Side-chain substitutions in a minibinder against ribosomal protein uS7

The site on uS7, a small ribosomal subunit protein from Bacteria candidate phyla, posed a problem of mixed chemistry. Lysines and acidic residues lay close together along a helical surface that ran on into alanines and exposed phenylalanines, so a binder had to accommodate both signs of charge while covering nonpolar groups. All structures and binding effects described here were computed, and none was measured in the laboratory.

Target sequence: MKKSIYLAVTNESNIADLRIKLVNHVMRQGKKSIAQCIVNDAFSMIEKKHGKNAEEVFRRALDQVFPRLEVSSRRVGGANYQIPKEISPRRRVFLGMKWLLDAARSRKGKPMAARLADEIIAAANNEGAAVKKKEDIHKMAEANRAFAHFARF

Starting binder sequence: SEELEELLEILYELQDLLFESYMKEMKKLFKTGKKIMKKLAGKSKKVRRRVRRIIRRAIKKLFEKEQETFQEIEEAKKEVKEAIAAEDDDD

Modelled complex:
């Protein structure tokens, strides 16, 4: 009886659960009320810029940031190989949230809520450091997949 | 600075171009290798095995170069991001 949060990555029925996941990723040392305030303030800022569609902006951001592929390092006979693998829905959510927050924290000159809002808006437009991280991981995975395919020669 | 931000965008573009180049070259190398092996139909088993090994080695070298270049660009992006962060602290 798995929650639907992991069956469909981003849809209307799970966006509130994904917002809760975002709070959990923002949270430091069990301080959930502070993390909730940061997320609430960020969403208020998004609403100010984009009207009452902040959850839709967030949905679009997650659609852009959540990866489909990654590589895992595997040691075989003393050598490290990067092996492409498809990512489980649960890990896709984890990585996407991590990258979104890492990107937001790397922004400067604003309170955390503003940085988070800016990054979510950028990601919704297929821009920003979180999307670029996802794209870099996908390129690495695709390069490895191509090698594995063609190395059968 | 505006120059550093532009440099970072150039590094992202460069990575895209190099990735696309790698994918095109890998497909081309594979296609060319298949044509060569077809021309060698009926030649000795030893000759065909040697040529196949050369083609496999070329494929591996192309992949290793792509991995190295990817890592170099990632390191350059990190350095530029750190320089941008240092400028923001000045004012």

The 91-residue minibinder met the target with two helices. Each variant was built on and compared with the best design so far, called the reference, which was initially the starting sequence. Substitutions always refer to the binder.

Variant 1 was K27V+E74H. K27 had packed on target F150, and E74 had sat near the like charge of target D136. The binder was predicted to lose affinity relative to the reference. No reliable bound arrangement emerged, so neither substitution could be singled out, although valine probably lacked the reach of lysine.

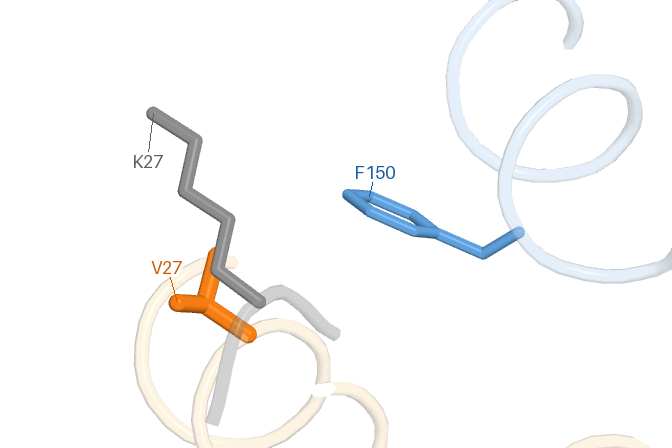
K27V overlaid on the reference pose near F150, with the old side chain gray, the new one orange and target residues blue. Throughout, dashed lines are the polar contacts of just the one model drawn; some don't hold up in repeat predictions, and the text doesn't count them.

Variant 2 was D16W+K34L+R52W. D16 had formed a salt bridge with target K139, while K34 had grazed target F153 and R52 had packed on it. The modelled outcome was a loss of binding. The binder could not be placed with confidence. Tryptophan could not preserve the D16 charge pair, which was one possible cause.

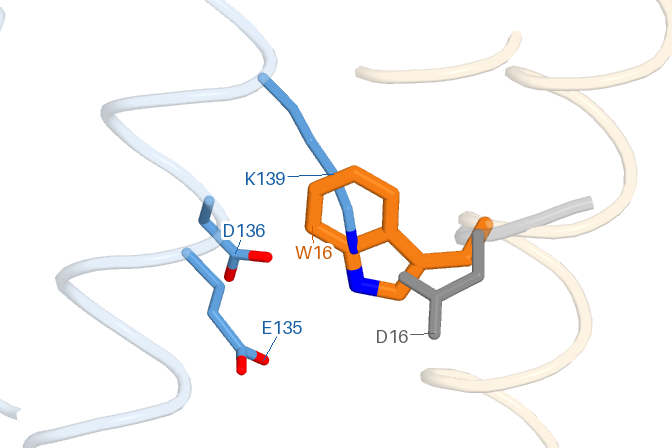
D16W overlaid on the reference pose near target E135, D136 and K139.

Variant 3, F70N, replaced a helix 2 ring that had packed on target D136 and M140. Binding was expected to be weaker than the reference's. N70 made no persistent contact, suggesting that a small polar amide could not cover the methionine as the ring had.

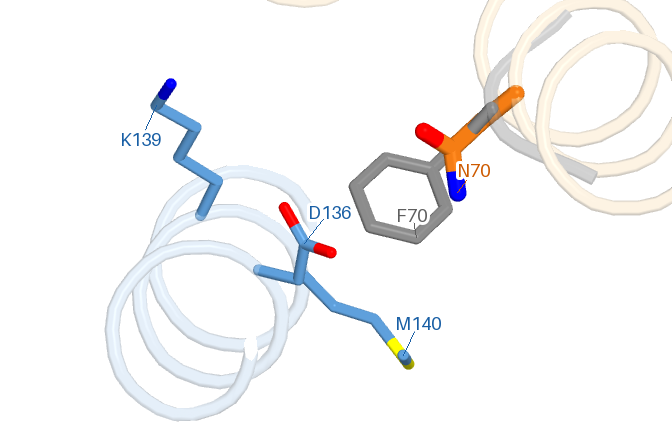
F70N with target D136, K139 and M140.

Variant 4, D16Y+R52V, changed the salt-bridge partner of target K139 and a residue lying against target F153. The prediction was a large loss in affinity. No dependable pose was found. Removal of the charge pair or shortening of the side chain beside F153 could each have contributed.

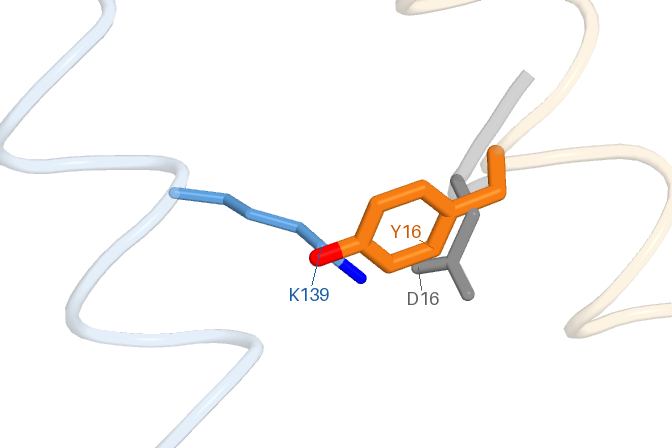
D16Y overlaid on the reference pose near target K139.

Variant 5, K81M, altered a helix 2 lysine with no consistent target contact. The computed effect on binding was about neutral. M81 only brushed target A129, and elsewhere binder E5 gained a salt bridge with target K108. Apparently neither contact added much.

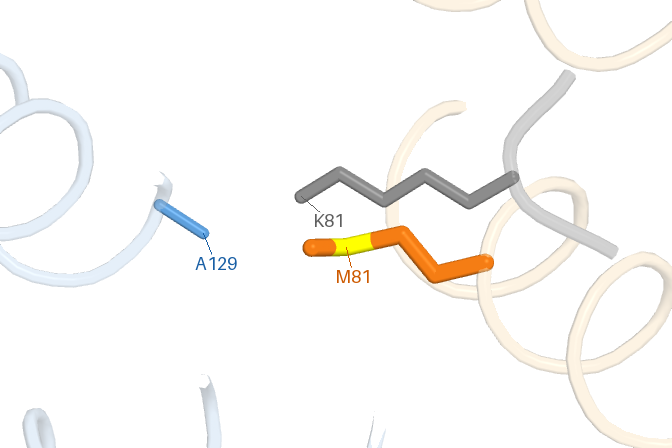
K81M with target A129.

Variant 6, A86E, changed a residue near the end of helix 2 that also lacked a steady partner. Predicted binding was left essentially as it was. E86 remained out of contact, so its charge presumably had little to act on.

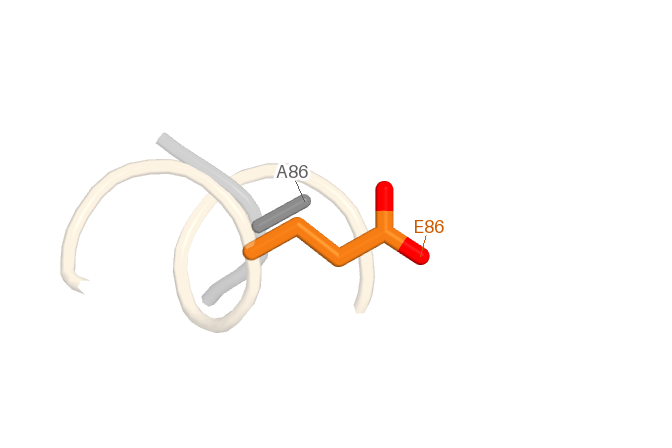
A86E, with the old binder overlaid on the new pose and no target residue close enough to draw.

Variant 7 was Y12H+D16W+F30M. Y12 had packed on target K132, D16 had paired with target K139, and F30 had rested against target F150 and F153. The binder showed a large predicted drop in affinity. Its placement was uncertain, and the substitutions could not be separated. However, every variant that put an aromatic residue in place of D16 had fared poorly, consistent with a useful salt bridge.

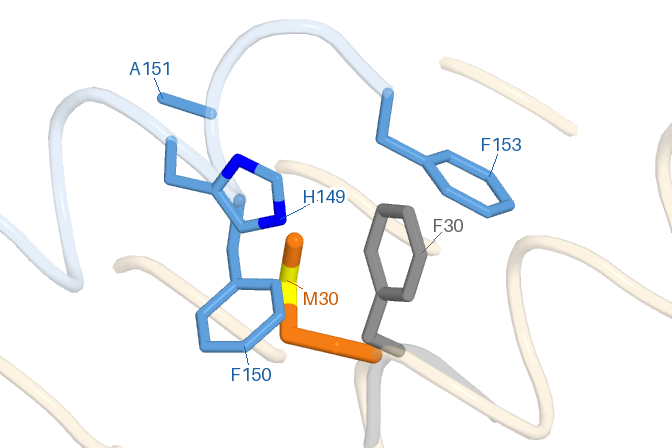
F30M overlaid on the reference pose near target H149, F150, A151 and F153.

Variant 8 was Y12Q+Y22M+F63H. Y12 had lain against target K132, Y22 had packed on target A143 and hydrogen-bonded to its backbone, and F63 had covered target A143, N144 and F147. The modelled outcome was a heavy loss of binding. No credible pose remained. Methionine lacked the tyrosine hydroxyl and histidine was more polar than phenylalanine, so the fit around A143 may have suffered from both sides.

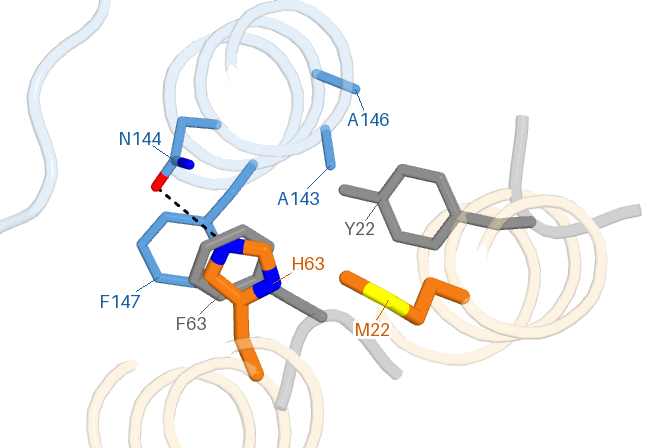
F63H and Y22M with target A143, N144, A146 and F147.

Variant 9 was E5Q+Y12Q+K81M. Of the original residues, only Y12 had held a steady contact, with target K132. Binding was expected to be stronger, and this variant became the reference. Q12 hydrogen-bonded to target D136, M81 packed on target S106, and Q5 lightly touched target S106, R107 and K108. Elsewhere, binder M23 reached target E142 and binder E74 paired with target K133, although binder D16 came near the like charge of D136.

The new hydrogen bond was a plausible source of the gain, since a neutral amide can donate to a carboxylate. Yet Y12Q had also been part of the unfavorable variant 8, and K81M alone had been neutral, so the credit belonged to the combination.

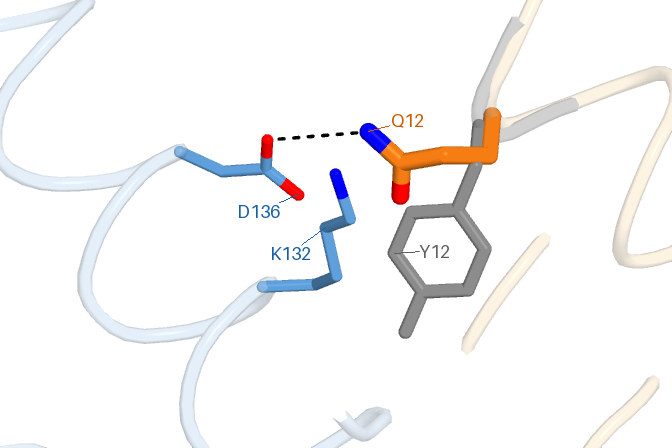
Y12Q with target K132 and D136, the old binder overlaid on the new pose.

Variant 10 was Y22I+E64Y+E74A. Y22 had been hydrogen-bonded to the backbone of target A143, E64 had skimmed target Y81, and E74 had bridged to target K133 while lying near D136. The prediction was a large loss in affinity. Y64 packed on target Y81 and F147, but I22 and A74 held no steady contacts. Binder M23 and M26 gained packing on A143 and F147, respectively, while helix 1 lost its contacts with E142 and that between K27 and F150. The missing Y22 anchor may have let this helix settle differently.

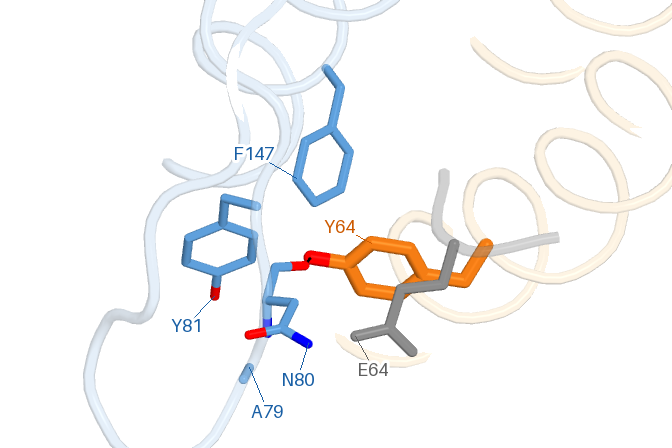
E64Y with target A79, N80, Y81 and F147.

Variant 11 was K34E+F70N. K34 had made marginal contact with target F153, and F70 had covered target D136 and M140. The computed effect on binding was strongly unfavorable. No trustworthy pose was obtained. F70N had already been unfavorable alone and probably contributed again, while the role of the charge reversal at position 34 stayed unresolved.

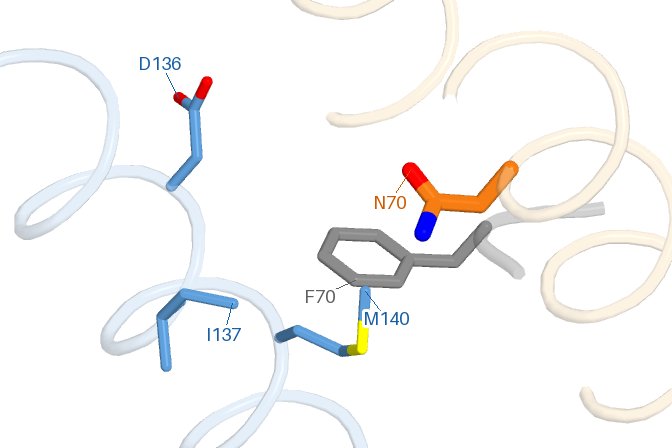
F70N with target D136, I137 and M140.

Variant 12 was E66Y+E74T. E66 had scarcely reached target A143, and E74 had sat between attraction to target K133 and repulsion from target D136. The pair strengthened predicted binding and was carried forward in the new reference. Y66 packed on target M140 and A143, while T74 kept only a faint contact with K133. The ring probably extended the nonpolar cover, and threonine may have eased repulsion at the cost of a salt bridge. Neither was tested alone, and removal of the E74 charge had also featured in the unfavorable variants 1 and 10.

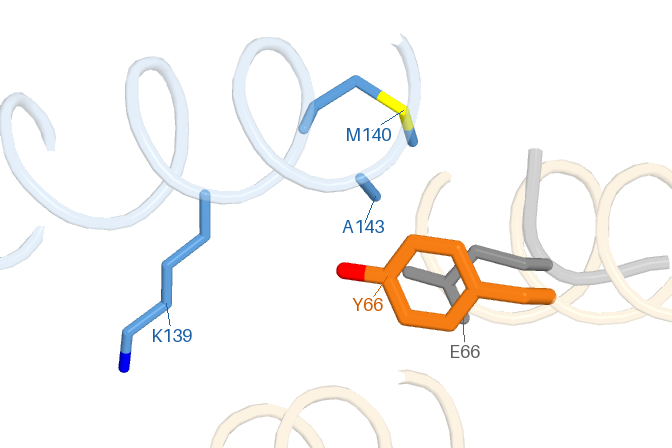
E66Y with target K139, M140 and A143.

Variant 13 was G33R+I59S+K77Y. G33 had lain at the edge of target F153, I59 had packed among target F147, F150, A151 and F153, and K77 had formed a salt bridge with target D136. Predicted affinity fell far below the reference's. The binding geometry was left undefined. Crowding by arginine, a polar serine amid the phenylalanines and the lost charge pair were all possible causes.

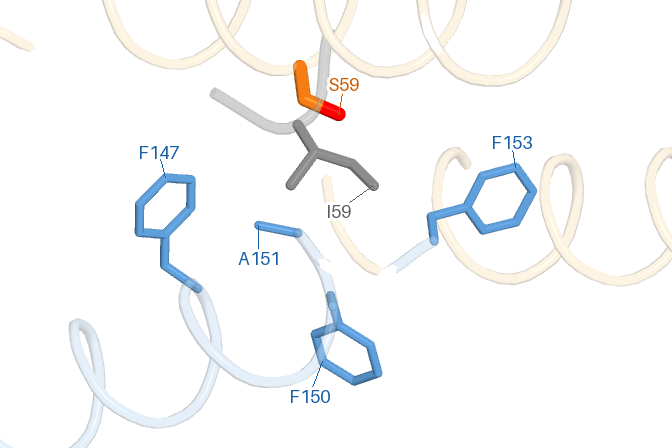
I59S overlaid on the reference pose near target F147, F150, A151 and F153.

Variant 14 was F19W+E64L. F19 had packed on target K139 and E142, and E64 had both packed on and hydrogen-bonded to target Y81. The modelled outcome was a marked loss of binding. W19 lay against K139 and hydrogen-bonded to its backbone but no longer packed on E142. L64 touched Y81 without a hydrogen bond, and binder D88 lost contact with target K108. Either a poorer fit of the larger ring or the loss of the bond to Y81 could have been responsible.

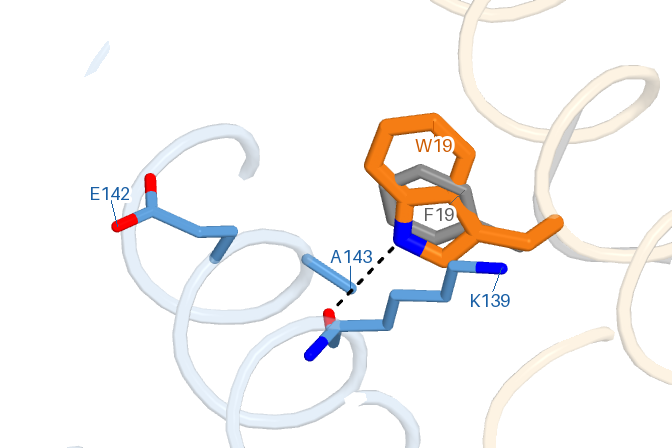
F19W with target K139, E142 and A143.

Variant 15, F19L, changed on its own the ring that had lain against target K139 and E142. Binding was expected to be much weaker than the reference's. L19 packed on target A143 instead, and the pose shifted. Binder Y66 left target M140 and binder M81 left target S106, while D16 moved away from target D136. Together with variant 14, this suggested that the size and flat shape of phenylalanine helped to seat the whole binder.

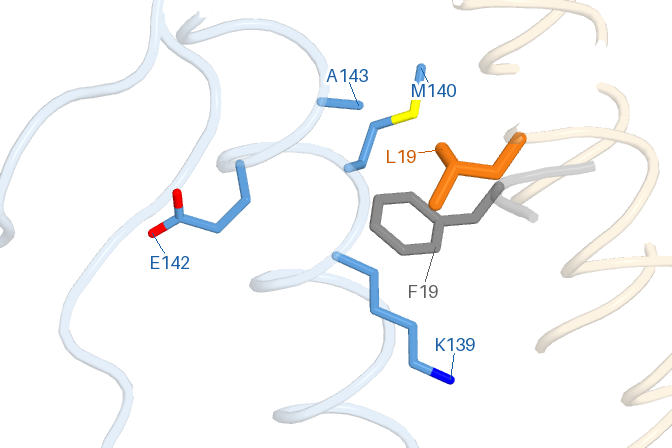
F19L with target K139, M140, E142 and A143.

Variant 16, Q15L, replaced a helix 1 glutamine that had only grazed target D136. The prediction was a gain in affinity, and the variant became the reference. L15 packed on D136, although binder D88 lost its contact with target K108. Leucine cannot pair with a carboxylate, so the benefit probably came from closer packing against the aspartate's carbon atoms, perhaps aided by leucine's preference for helices.

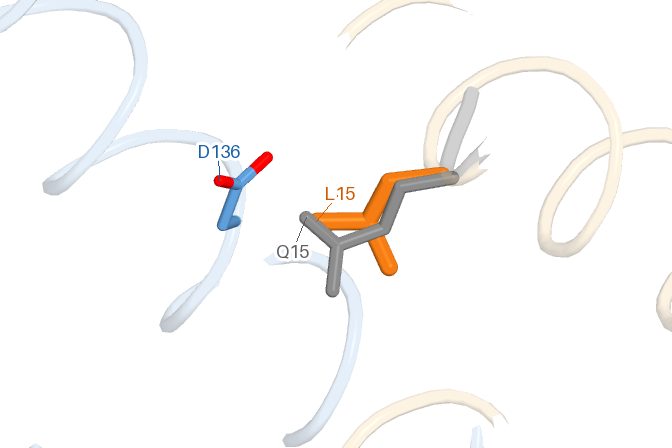
Q15L with target D136.

Variant 17 was R52F+R56D. Both arginines had packed on target F153, and R56 had also hydrogen-bonded to its backbone. The computed effect on binding was unfavorable. F52 still packed on F153, but D56 had no lasting contact, and the binder lost packing of M23 on E142, K27 on F150 and I59 on A151. Position 56 was the likelier cause, because aspartate is short, cannot donate that hydrogen bond and could be repelled by the terminal carboxylate of F153.

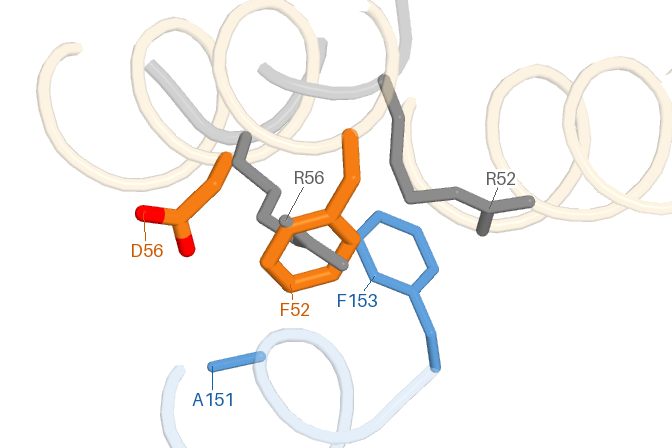
R52F and R56D with target A151 and F153.

The best design was variant 16, which carried E5Q+Y12Q+Q15L+E66Y+E74T+K81M. It was predicted to bind far better than the starting design, and its interface was modelled with confidence.

Final binder sequence: SEELQELLEILQELLDLLFESYMKEMKKLFKTGKKIMKKLAGKSKKVRRRVRRIIRRAIKKLFEKYQETFQEITEAKKEVMEAIAAEDDDD

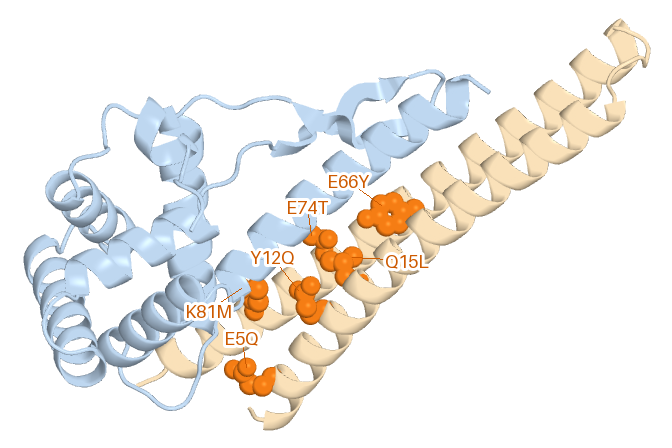
The final complex, with the target pale blue, the binder pale orange and the side chains that differ from the start as orange spheres.

Overall, the predictions favored continuous nonpolar cover from target M140 to F153. Binder F70 and Y66 covered M140, Y22 and F63 flanked A143, and M26, F30 and I59 met the target's phenylalanines. Single substitutions supported phenylalanine at positions 19 and 70 and leucine at position 15. Evidence for the other positions came from combined substitutions or from modelled contacts.

Around this core, the predictions favored polar groups with specific partners: an acid at binder position 16 for target K139, an amide at 12 and a lysine at 77 for D136, a glutamate at 64 for Y81, and hydrogen-bond donors at 22 and 56 for the backbones of A143 and F153. They disfavored resizing F19, placing small polar residues at 59 or 70, and introducing an aromatic at 16 or an acid at 56. The modelled gains came from adding packing or hydrogen bonds at loosely engaged positions while keeping the core in place.